Biochemist: Which surface does this nanobody cover?

Structural biologist: Two helical stretches and adjoining loops of a helix-turn-helix domain-containing protein from Bacillus thuringiensis. Nothing here is measured: structures and outcomes alike are computed.

Biochemist: The target is: MNIYEKSHKLSDSEFKRLIGVQRDTFEEMLQILRKAYAYIHQSRGRKSKLLIEEMLFVTLKYLRQYPTMKELAFEYNVAESTIHRTITWVEDILIRSRKFTLPSRKALVQSNSSIEYV

The starting binder, numbered sequentially rather than by an antibody scheme, is: EVQLVESGGGLVRAGGSLRLSCAASLRDPSRIIFTMGWFRQDPGKEREFVAAISMIDGDTSYPDSVKGRFTISKDNARNAVYLQMNNLKPEDTAVYYCAVSWSYSTKPEEYAYWGQGTQVTVSS

Take I33V with Y104N. Binder Ile33 grazes target Tyr39, while Tyr104 in CDR3 pairs backbones with target Arg96 and lies against Ser97 and Arg98. These substitutions would impair recognition. True?

Structural biologist: True, predicted recognition suffers badly, with no reliable placement. Losing the aromatic ring may be responsible.

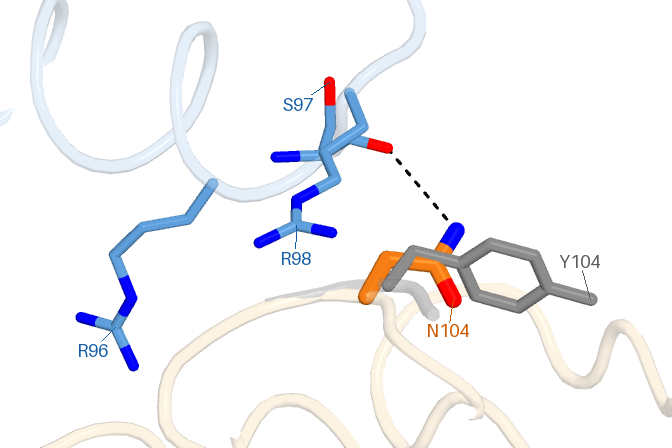
Y104N beside target Arg96, Ser97 and Arg98, with the old side chain gray, the new orange and the target blue. In every panel, a dashed line is a polar contact in that particular model; the text follows the consensus of the predictions, so the two can differ.

Biochemist: What happens to binding with R31K and Y104W, replacing the same tyrosine and an arginine without lasting contacts?

Structural biologist: It likely goes up, making this the running best. Trp104 keeps the tyrosine's contacts and adds a backbone hydrogen bond to target Arg98. Its broader ring may seat the loop better.

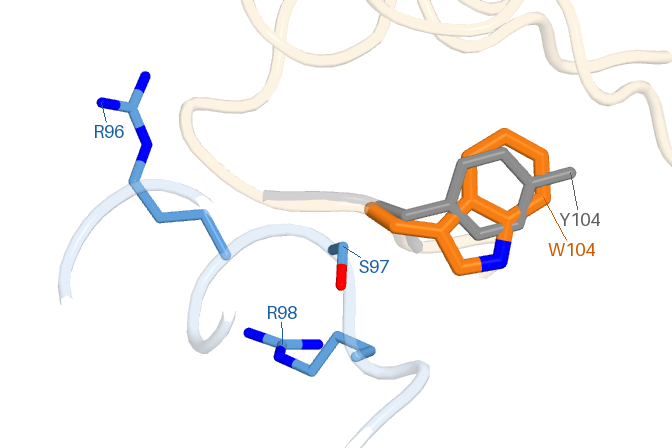
Y104W beside target Arg96, Ser97 and Arg98.

Biochemist: Would I33F, beside target Tyr39, and W104D, along Arg96 to Arg98, leave binding any different?

Structural biologist: Yes, it is predicted to be far weaker, without a dependable pose. Aspartate's charge might suit arginine, but probably cannot replace a ring's packing.

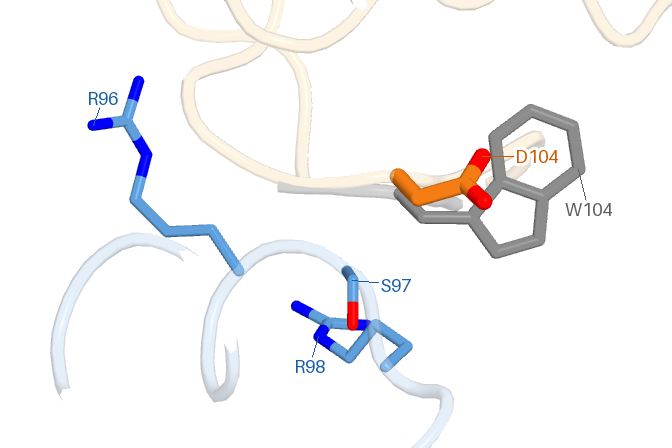
W104D near target Arg96, Ser97 and Arg98.

Biochemist: What happens to affinity when D59S replaces a salt-bridge partner of target Lys99 and W104Y restores tyrosine against Ser97 and Arg98?

Structural biologist: Predicted affinity falls sharply, and the placement becomes uncertain. Tyrosine serves in the starting design, so the lost charge may contribute.

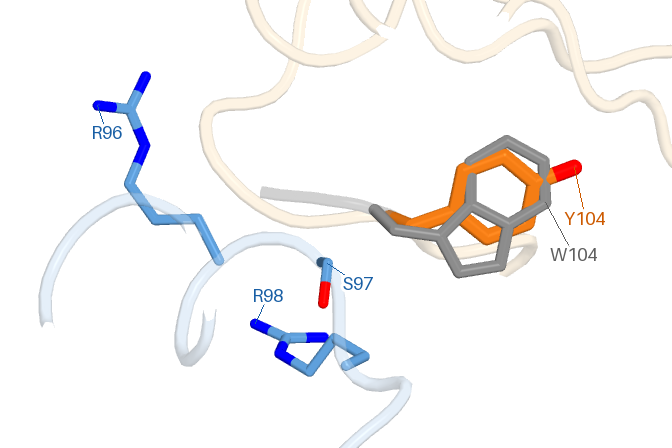
W104Y overlaid on the earlier pose, with target Arg96 to Arg98.

Biochemist: Binder Ile32 touches target Tyr39 and Ile40 and has a backbone hydrogen bond to Arg96; binder Asp57 pairs with target Lys99. I32A with D57Y would impair recognition. True?

Structural biologist: True, severely, in the prediction. No convincing complex emerges, perhaps because nonpolar packing and a salt bridge disappear together.

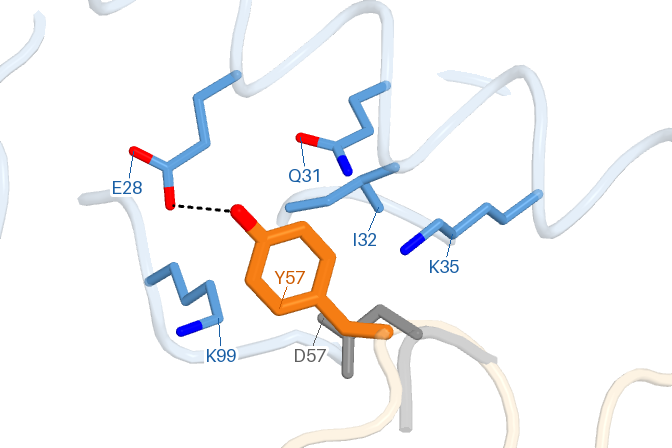
D57Y near target Lys35 and Lys99.

Biochemist: What happens to binding in the I32F, I33V variant, changing both CDR1 isoleucines beside target Tyr39?

Structural biologist: It likely goes up, and both carry forward. Phe32 keeps the earlier contacts and adds packing against target Ile93 and Arg96, while Val33 gains a backbone hydrogen bond to Tyr39. The ring plausibly helps by spanning both helices.

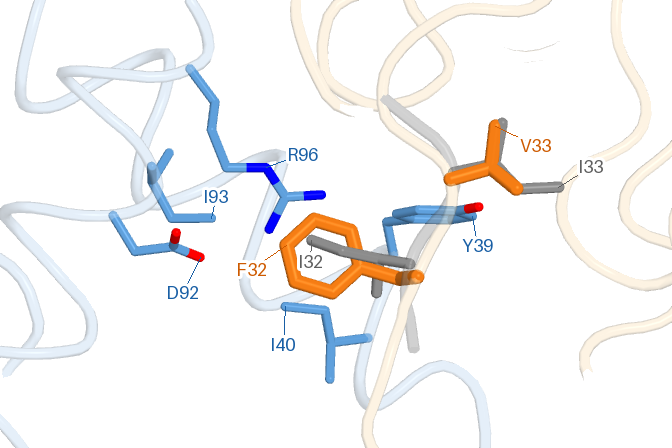
I32F and I33V with target Tyr39, Ile40, Ile93 and Arg96.

Biochemist: In CDR2, Ile56 rests against target Lys35, Ala36 and Tyr39, and Asp59 pairs with Lys99. Would I56T with D59Q bind any differently?

Structural biologist: Yes, far more weakly as modelled, with no trustworthy pose. Threonine brings a hydroxyl to a largely nonpolar contact and glutamine removes a charge; either could hurt.

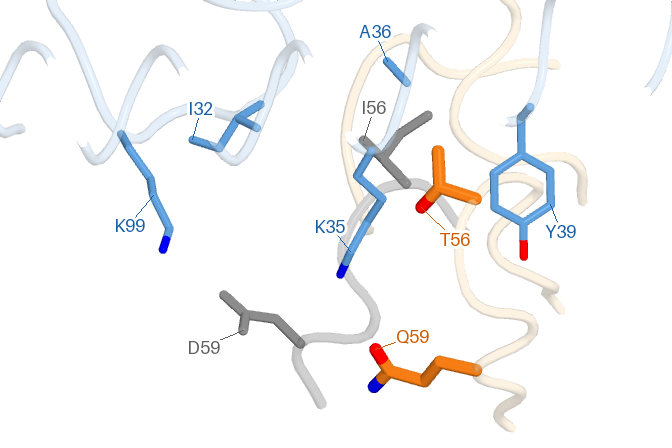
I56T and D59Q with target Lys35, Ala36, Tyr39 and Lys99.

Biochemist: What happens to affinity when I56T comes with F34I instead? Binder Phe34 lies against target Arg96 and Ser97.

Structural biologist: Computed affinity falls steeply, and the binder finds no clear position. Packing may suffer on both helices, though neither substitution is isolated.

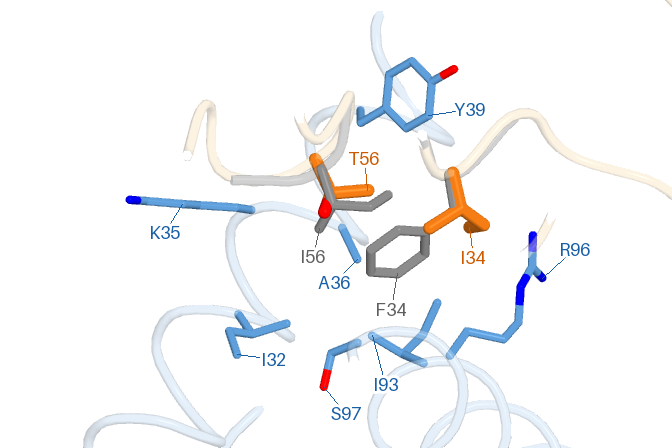
I56T and F34I overlaid on the earlier pose, with target Lys35, Tyr39, Arg96 and Ser97.

Biochemist: Binder Ser103 touches target Arg96, and Trp104 runs along Arg96 to Arg98. S103T with W104F would impair recognition. True?

Structural biologist: True, the predicted loss is large. Thr103 adds packing and a hydrogen bond to target Arg98, but Phe104 retains only the backbone pairing with Arg96. The tryptophan's lost contacts seem to outweigh that gain.

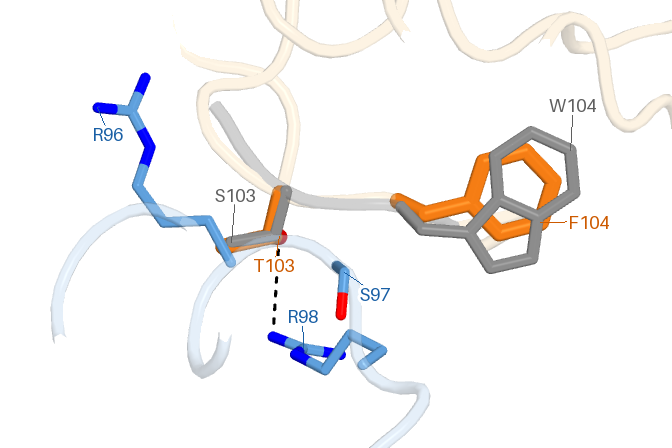
S103T and W104F beside target Arg96 to Arg98.

Biochemist: What happens to binding with F32L, D59E and S103Y? The old residues respectively span the target's helices, pair with its Lys99 and touch its Arg96.

Structural biologist: It likely goes far down. Without a credible pose, the contacts cannot say which substitution is responsible.

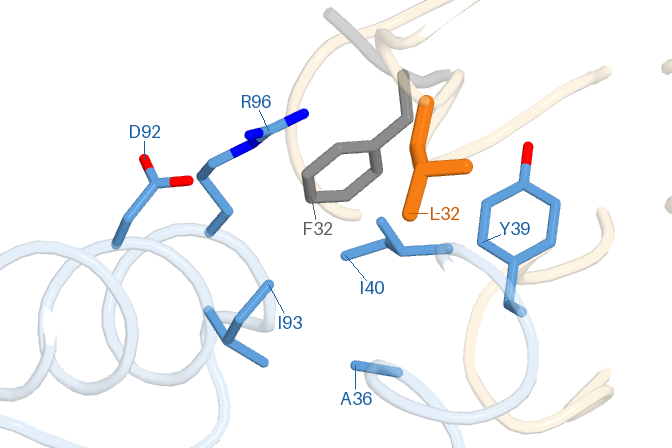
F32L overlaid on the earlier pose, with target Tyr39, Ile40, Ile93 and Arg96.

Biochemist: Would S54N, I56V and S103V change binding? Binder Ser54 has no stable contact, Ile56 meets target Lys35, Ala36 and Tyr39, and Ser103 meets Arg96.

Structural biologist: Yes, stronger binding is predicted, and this becomes the running best. Asn54 makes no lasting contact, Val56 keeps the same partners, and Val103 reaches target Arg98 as well as Arg96. Valine may suit the arginines' hydrocarbon stems, offsetting the loss of binder Val33's hydrogen bond to Tyr39.

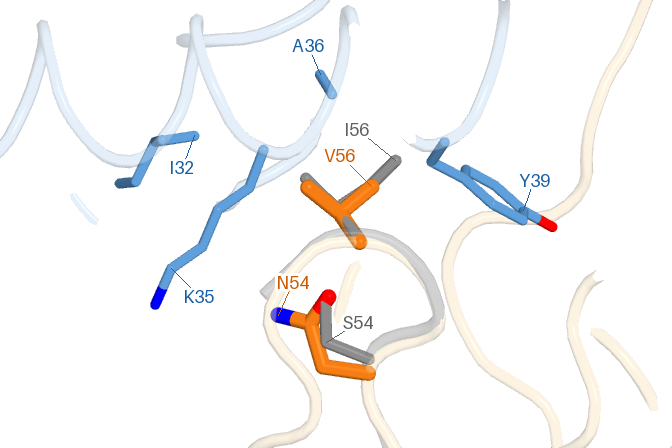
I56V and S54N near target Lys35, Ala36 and Tyr39.

Biochemist: What happens to affinity with F32W, at the ring spanning the helices, and M55V, where methionine touches target Tyr39?

Structural biologist: Predicted affinity falls. Both positions keep their partners, so the contacts do not explain it.

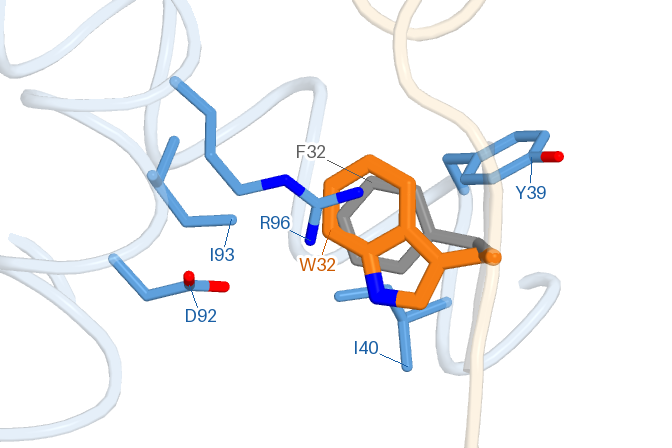
F32W among target Tyr39, Ile40, Ile93 and Arg96.

Biochemist: V56I and V103S revert the valines facing the target's Tyr39 helix and its two arginines. That would impair recognition. True?

Structural biologist: True, modelled recognition drops greatly. Ile56 keeps the same partners and Val33 regains its hydrogen bond, but Ser103 loses target Arg98. Binder Asn54 remains, so the earlier gain probably needs one or both valines.

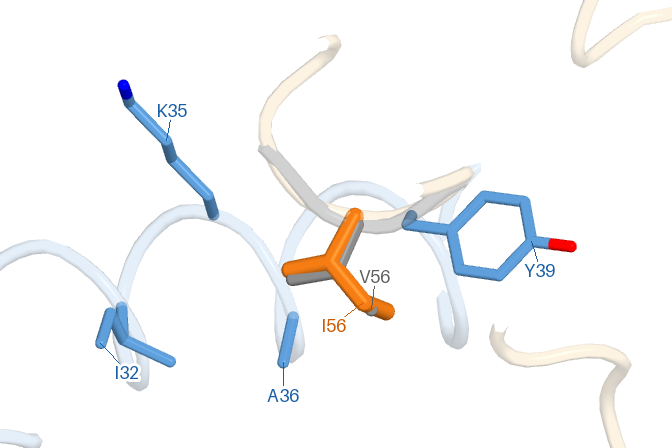
V56I beside target Lys35, Ala36 and Tyr39.

Biochemist: What happens to binding with F32L, F34L and W102Y? Binder Phe32 spans the helices, Phe34 touches target Arg96 and Ser97, and Trp102 has a backbone hydrogen bond to Arg96.

Structural biologist: It likely drops a long way. Tyr102 keeps that bond, but Leu32 loses packing against target Ile93 and Arg96, and Leu34 loses Ser97. Leucine seems to lack the rings' reach.

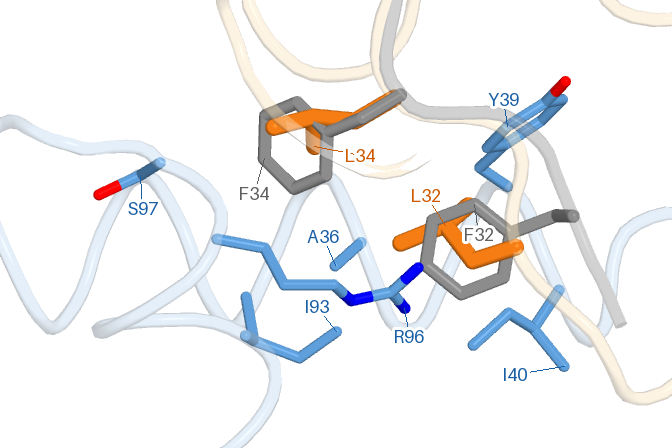
F32L and F34L with target Tyr39, Ile93, Arg96 and Ser97.

Biochemist: Would F34I with D59T bind any differently? Binder Phe34 meets target Arg96 and Ser97, while Asp59 now lacks a steady partner.

Structural biologist: Yes, much weaker binding is expected. Ile34 touches only Arg96, and Thr59 has no lasting contact. Reduced packing or the lost charge could be the cause.

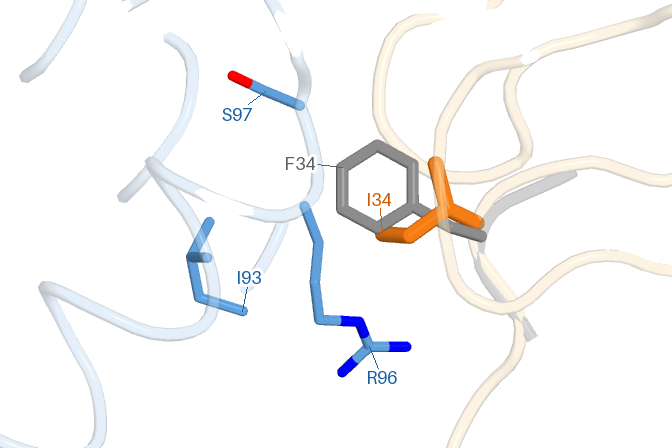
F34I near target Ile93, Arg96 and Ser97.

Biochemist: What happens to affinity with V103W and S105G? Binder Val103 touches target Arg96 and Arg98, and Ser105 just brushes Arg98.

Structural biologist: Computed affinity falls. Trp103 keeps Arg98 but trades Arg96 for target Ile115, and Gly105 has no steady partner. Tryptophan may be too bulky, or glycine may loosen the loop.

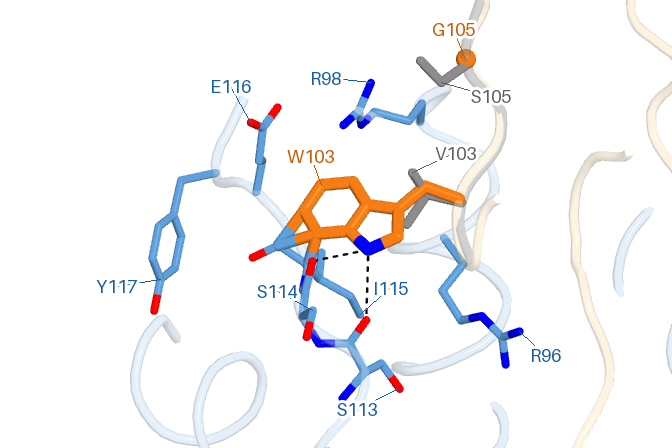
V103W and S105G with target Arg96, Arg98 and Ile115, the old binder overlaid on the new pose.

Biochemist: Binder Asp57 now only skims target Lys35, and Asp59 has no stable partner. D57N with D59S would impair recognition. True?

Structural biologist: True, the predicted loss is severe, with no reliable placement. Such sparse contacts do not explain it, though longer-range attraction to the target's lysines might.

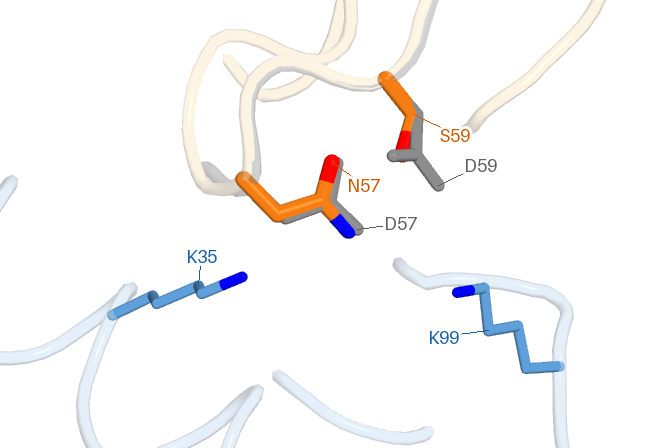
D57N and D59S overlaid on the earlier pose, with target Lys35 and Lys99.

Biochemist: What happens to binding with N54D and W104Y? Binder Asn54 has no lasting contact; Trp104 makes backbone hydrogen bonds to target Arg96 and Arg98 and leans on Arg98.

Structural biologist: It likely goes down sharply, leaving no convincing pose. That fits a preference for tryptophan, although the new charge could also matter.

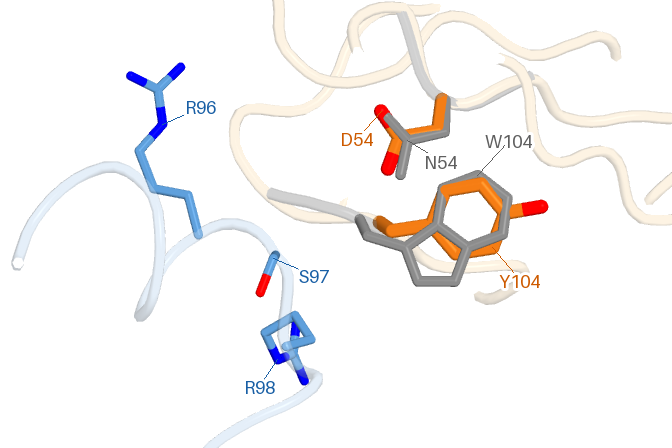
W104Y and N54D overlaid on the earlier pose, with target Arg96 to Arg98.

Biochemist: Which design is best overall?

Structural biologist: The one carrying R31K, I32F, I33V, S54N, I56V, S103V and Y104W. It is predicted to bind far better than the start, with a confidently modelled interface: EVQLVESGGGLVRAGGSLRLSCAASLRDPSKFVFTMGWFRQDPGKEREFVAAINMVDGDTSYPDSVKGRFTISKDNARNAVYLQMNNLKPEDTAVYYCAVSWVWSTKPEEYAYWGQGTQVTVSS

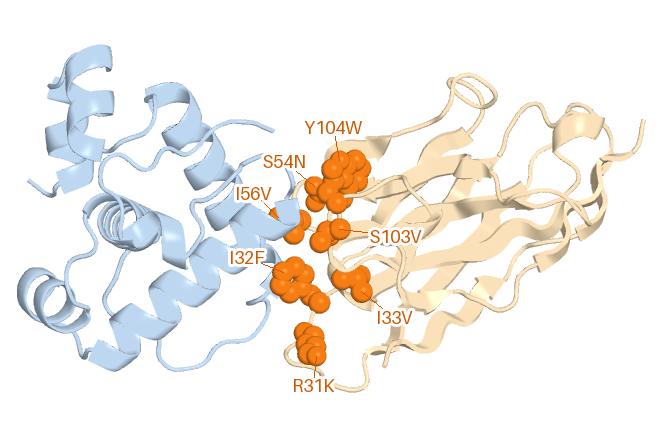
The final complex, target pale blue and binder pale orange, with side chains that differ from the start as orange spheres.

Biochemist: So what does this target want from a binder?

Structural biologist: The predictions favor covering target Tyr39 and Arg96 to Arg98 together. On the binder, that means phenylalanine at 32 to span the helices and at 34 to reach target Ser97, with Met55 and a compact, nonpolar Val56 against the Tyr39 helix. In CDR3 they favor valine at 103, tryptophan at 104, backbone hydrogen bonds from 102 and 104, and the unchanged Glu110 paired with target Arg98.

They disfavor smaller side chains at 32, 34 and 104, tryptophan at 32 or 103, threonine at 56, and replacing the aspartates at 57 and 59. Every variant combines substitutions, so each single-position preference remains an inference.